# Side-chain replacements in a minibinder for a Burkholderiaceae substrate-binding domain-containing protein

Target sequence: MAGATAAWLIGQWLGERSGKVLVTLSDERFRGEEEREISFRRALRSRYPKLGLIDASGGHGLDAATGERVRAALGRRREIVAVYSMGGGNAAIVAALEARRLAPVCFVGHDLDRDNIRLLRDGRLHAVLHHDLRQDLRAACQHLMHFHRLLPAGAIAPCSSLVVITPENIPAHIAARFA

Starting binder: GLSRNQVVKMLRELGIDSEEEIEKILKLKPNSIEDFVEALLKIYDPEKIEKFIDKVLDKVEKKSR

Co-folded model of the target and the binder:
Amino acid sequence: MAGATAAWLIGQWLGERSGKVLVTLSDERFRGEEEREISFRRALRSRYPKLGLIDASGGHGLDAATGERVRAALGRRREIVAVYSMGGGNAAIVAALEARRLAPVCFVGHDLDRDNIRLLRDGRLHAVLHHDLRQDLRAACQHLMHFHRLLPAGAIAPCSSLVVITPENIPAHIAARFA
Amino acid sequence: GLSRNQVVKMLRELGIDSEEEIEKILKLKPNSIEDFVEALLKIYDPEKIEKFIDKVLDKVEKKSR
């Protein structure tokens, strides 16, 4: 779902443009990142065949490692039109692109944190695919309570749904946390 | 499914900030909330688990508006 959503956002944002989409994963062995990659590649190939891929994965979400892998993957390329960051390190990705004077038309990332909120507000990150961490932690705690027989299974709250965040709908309680 | 970064952020919200402890959970590669819970149960004793529950419930209840 998330990968197909990212492909749609990038494809619609780019319109008729062709070029390369830079993709990053932190650890493809995590099912969530694998699912993002598979669904993204499938959706992009089937609906936006004019867009190719450049893979800069393996940075483990760490800024220095992510930046280094992006720099290596870019080489001297100047046809980067979009970024889909599946695993974090977005400030380092932006820095690597700006060192080459590249500004993608659409940059889609995951999760809201201090860096991603700043980058959204600056217009350097264009959309964030977000899951409500509080809702997921509540569900986790209710599973723990159920394991200890303090809560029946039917009382466990559902996990969060995917939300597309732009500069216009950053949740206030999250923005306040990183003000 | 859960990404590496989602797992790390959840651990830090629980007060697990040690890189060594974080790596122990990451090695189990939890994919779902249920997997994340199972990983915690494998690594931490019941007293620590109760403290994690209390910490999260305080955050969720106090910021609910």

The site on this protein centred on the target helix carrying L133, L137, A140 and L144, together with the stretch from D27 to R36. All structures and binding effects described here were computed, not measured. Each step was made on the best design so far, called the reference.

## Step 1: R4F and F52P

Binder R4 lay against target F30 and hydrogen-bonded to E33 and the H60 backbone; binder F52 only grazed target C141. Relative to the reference, predicted affinity was lowered, and the pair was dropped. No reliable complex emerged. Proline may have disrupted the binder's fourth helix, though phenylalanine also removed a polar side chain.

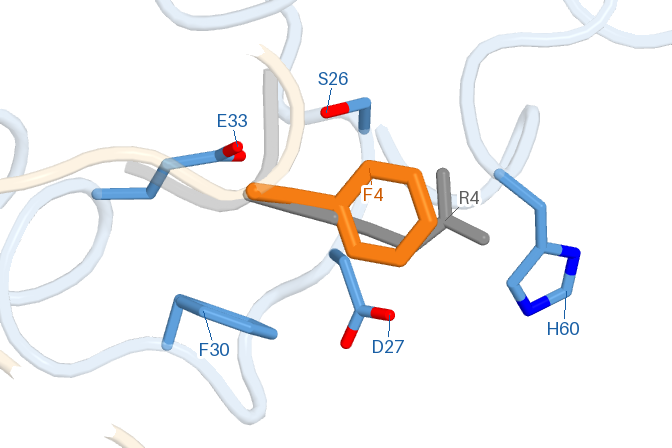
R4F near target F30, E33 and H60, with old side chains gray, new ones orange and target residues blue. Here and below, any dashes link polar atoms that lie close in one sampled model; the text follows the consensus of the predictions, so the two can differ.

## Step 2: L2Y and V60L

Binder L2 shared a backbone hydrogen bond with target G32, while binder V60 scarcely reached target R134 and R138. The modelled variant was seemingly a much stronger binder and became the reference. Y2 kept that bond and added packing and a hydrogen bond to target D136; L60 rested against both arginines. Tyrosine's hydroxyl and leucine's longer reach could each have helped.

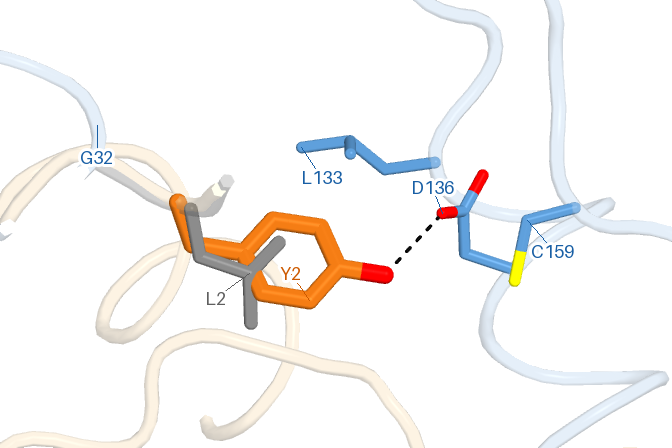
L2Y beside target G32, L133 and D136.

## Step 3: L41I and K63R

Binder L41 touched target L144, and binder K63 sat near the like-charged target R134 and R177. The predicted hold on the target was essentially unchanged, so the reference stayed. I41 also reached target F147, while R63 formed a salt bridge with target D132 and a hydrogen bond to H173. These new contacts brought no evident benefit.

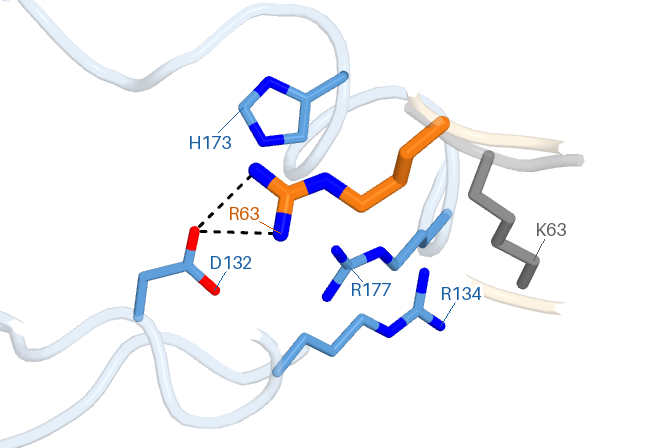
K63R among target D132, R134, H173 and R177.

## Step 4: K29Q and E50L

Binder K29 pressed against the equally positive target R29; binder E50 had no lasting partner. The prediction was an improvement on the reference, and both replacements were kept. Q29 met target F30 and hydrogen-bonded with the R31 backbone, while L50 brushed target L150. Relief of charge repulsion plausibly contributed, although neither replacement was tested alone.

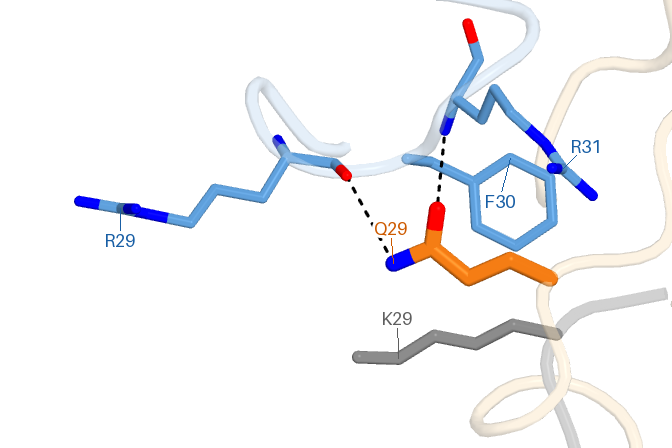
K29Q beside target R29, F30 and R31.

## Step 5: E13M and I49L

Binder E13 formed a salt bridge with target R134 and touched L137; binder I49 lay on target L144. The computed binding outcome was a wash, and neither was kept. M13 leaned on target R134 and L137, while L49 drew back from L144. Nonpolar packing may have compensated for the lost salt bridge.

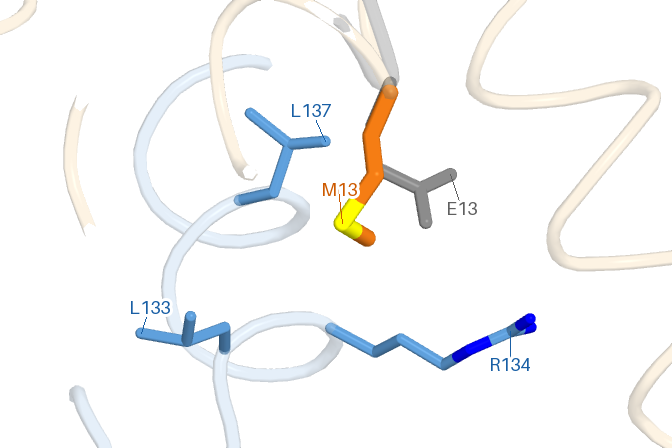
E13M near target L133, R134 and L137.

## Step 6: Y2R and F36L

Binder Y2 contacted target L133 and hydrogen-bonded to D136; binder F36 covered target L137 and A140. The replacements made predicted binding much weaker and were discarded. The complex could not be modelled reliably. Both removed aromatic rings from the interface, so either loss might have been responsible.

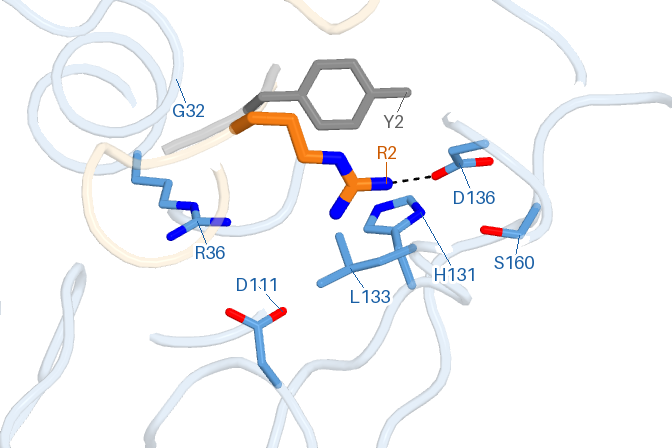
Y2R near target R36, L133 and D136.

## Step 7: R4G and K63W

Binder R4 touched target F30, with its backbone bonded to E33; binder K63 lay against target R134, near R177. Predicted affinity was neither raised nor lowered, leaving the reference in place. G4 hardly met target F30, and W63 still lay against R134. Apparently neither positive side chain was essential, unless opposing effects cancelled.

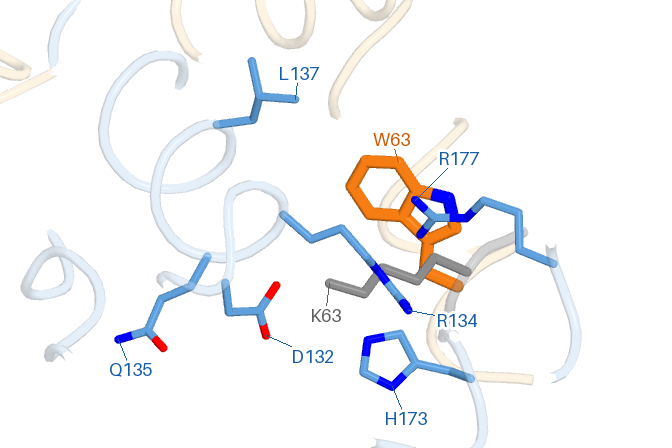
K63W near target R134, H173 and R177.

## Step 8: S3L and Q29Y

Binder S3 rested on target E33, and binder Q29 engaged target F30 and the R31 backbone. This variant was modelled as a much weaker binder and was set aside. With no dependable pose, the cause remained uncertain; either larger side chain might have crowded the target.

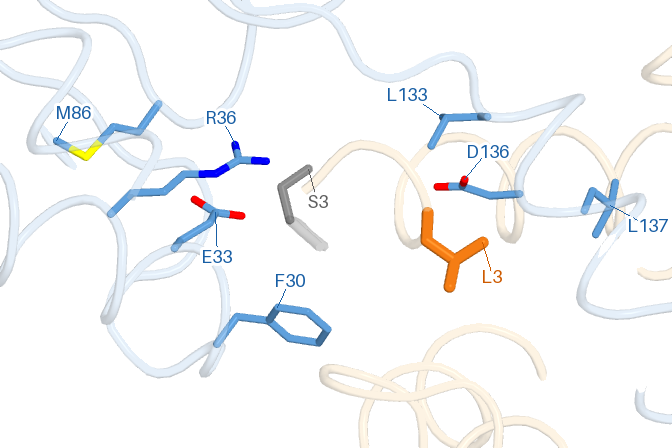
S3L overlaid on the reference pose, near target F30, E33 and R36.

## Step 9: Y2R and M10I

Binder Y2 and M10 both touched target L133, with Y2 also bonded to D136. The predicted hold loosened greatly, and the reference stayed. No trustworthy complex was obtained. A second large loss involving Y2R cast suspicion on that replacement, though branched isoleucine might also have fitted poorly.

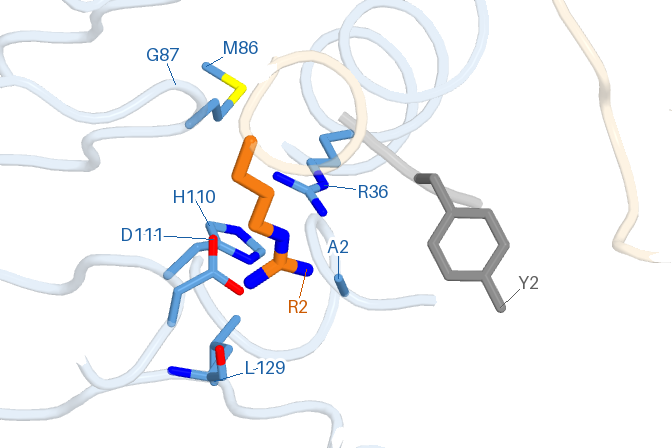
Y2R overlaid on the reference pose, near target R36, M86 and D111.

## Step 10: I33V and I53A

Binder I33 contacted target D136, A140 and C159; binder I53 contacted target C141, L144 and M145. The computed result improved on the reference, and both were carried forward. V33 exchanged target C159 for A139, and A53 retained only C141. Meanwhile, binder L40 reached target L144 and binder L41 reached target H148. Smaller side chains may have let the helices settle together better.

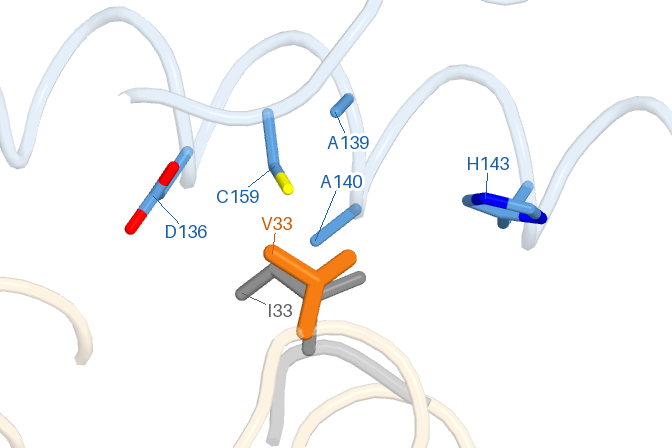
I33V beside target D136, A139, A140 and C159.

## Step 11: Y2A and R4P

Binder Y2 engaged target L133 and D136; binder R4 lay on target D27 and F30, with its backbone bonded to E33. The predicted outcome was a large loss, so both were dropped. No reliable pose remained. Alanine lacked tyrosine's ring and hydroxyl, and proline could not donate a backbone hydrogen bond; either might have mattered.

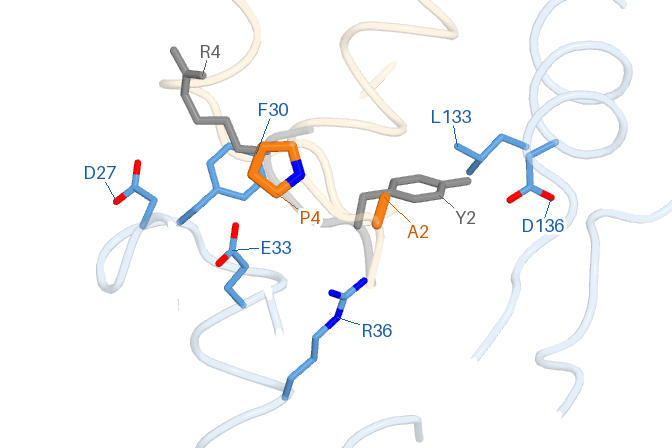
Y2A and R4P overlaid on the reference pose, near target F30, E33, L133 and D136.

## Step 12: L26G and L41I

Binder L26 rested on target F30, and binder L41 spanned target L144, F147 and H148. The pair made computed binding much weaker and was not kept. G26 only skimmed target R29 and F30, I41 lost H148, and binder Q29 slipped off target F30. Since L41I had seemed tolerated in step 3, glycine was the likelier cause, perhaps through lost packing or a less stable helix.

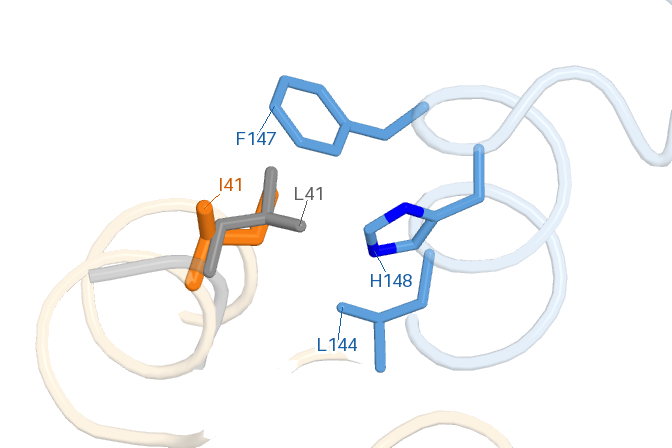
L41I beside target L144, F147 and H148.

## Step 13: E13R and N31K

Binder E13 paired with target R134 and touched L137; binder N31 lay against target R31 and hydrogen-bonded to E35. Predicted affinity fell sharply, and the reference stood. The model gave no credible complex. Each replacement put a positive charge beside a target arginine, making repulsion a reasonable explanation.

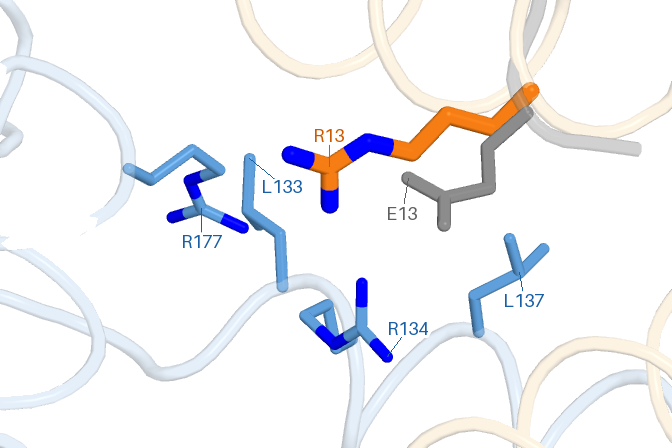
E13R near target R134, L137 and R177.

## Step 14: R4Y and Q29M

Binder R4 engaged target D27, F30 and E33; binder Q29 touched target F30 and R31 and bonded to the R29 and R31 backbones. The modelled variant was seemingly a weaker binder and was dropped. Both new residues retained only target F30. Because glycine had been tolerated at binder position 4, awkward aromatic bulk seemed likelier than a need for arginine, though Q29M could have contributed.

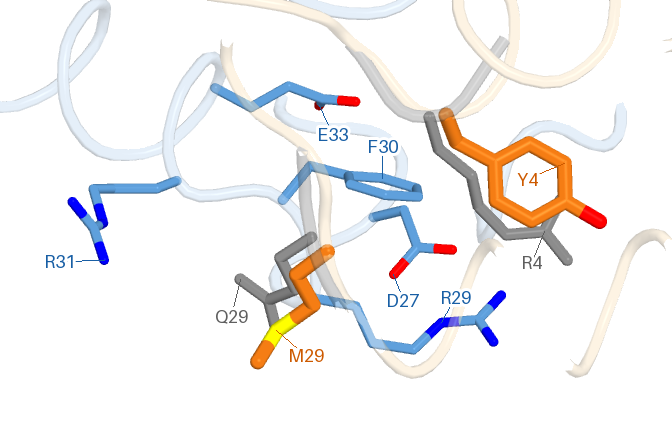
R4Y and Q29M around target D27, R29, F30, R31 and E33.

## Step 15: E13Q and L26F

Binder E13 contacted target R134 and L137, and binder L26 touched target F30. The predicted hold loosened markedly, so neither was retained. Q13 kept only target L137. F26 still met target F30, but binder Q29 no longer did. The missing salt bridge alone was an unconvincing explanation, given step 5; lost packing on R134 or crowding around F30 may have mattered.

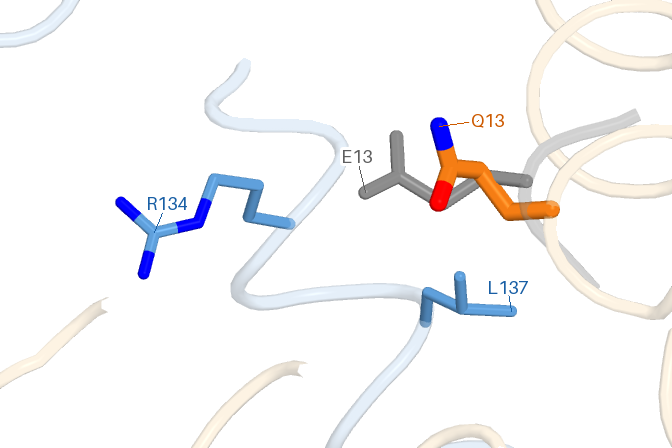
E13Q beside target R134 and L137.

## Step 16: Q29M and D54Y

Binder Q29 engaged target R29, F30 and R31, while binder D54 just brushed target M145. The prediction showed no real change from the reference, which was retained. M29 kept target F30, R31 and a hydrogen bond through its own backbone; Y54 covered target M145 and L150. Methionine's apparent tolerance here pointed toward R4Y as the problem in step 14.

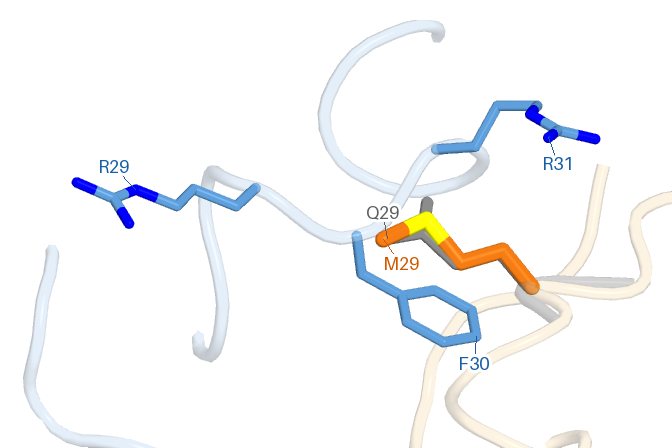
Q29M beside target R29, F30 and R31.

## The final design

The best design came from step 10 and carried L2Y, K29Q, I33V, E50L, I53A and V60L. It was predicted to bind far better than the start, with a confidently modelled interface.

Final binder: GYSRNQVVKMLRELGIDSEEEIEKILKLQPNSVEDFVEALLKIYDPEKILKFADKVLDKLEKKSR

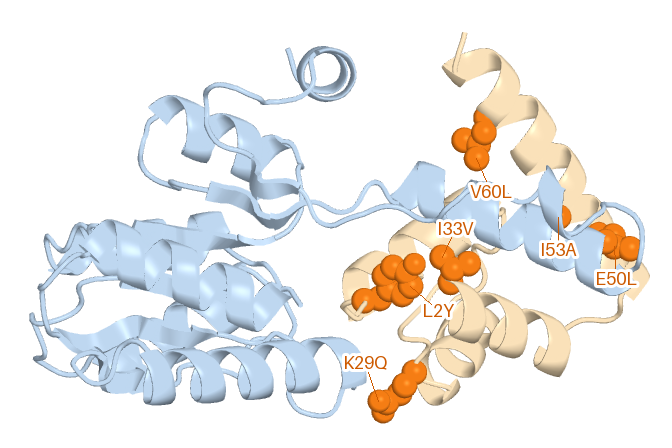
The final complex, with the target pale blue, the binder pale orange and side chains differing from the start as orange spheres.

## What the predictions favored

Along the target helix from L133 to H148, the predictions favored a largely nonpolar binder face: M10, L14, F36, V37, L40, L41, L50, L57 and L60, with compact V33 and A53. Tyrosine suited binder position 2, offering a ring to target L133 and a hydrogen bond to D136. Near target F30, they favored leucine at binder position 26 and an uncharged, flexible glutamine or methionine at 29. Binder position 13 accepted glutamate or methionine against target R134, while position 63 seemed permissive.

Because replacements came in pairs, individual assignments remained inferences. The predictions argued against losing binder Y2, placing positive charge at binder positions 13 and 31, using aromatic residues at 4, 26 or 29, and introducing proline at 4 or 52 or glycine at 26.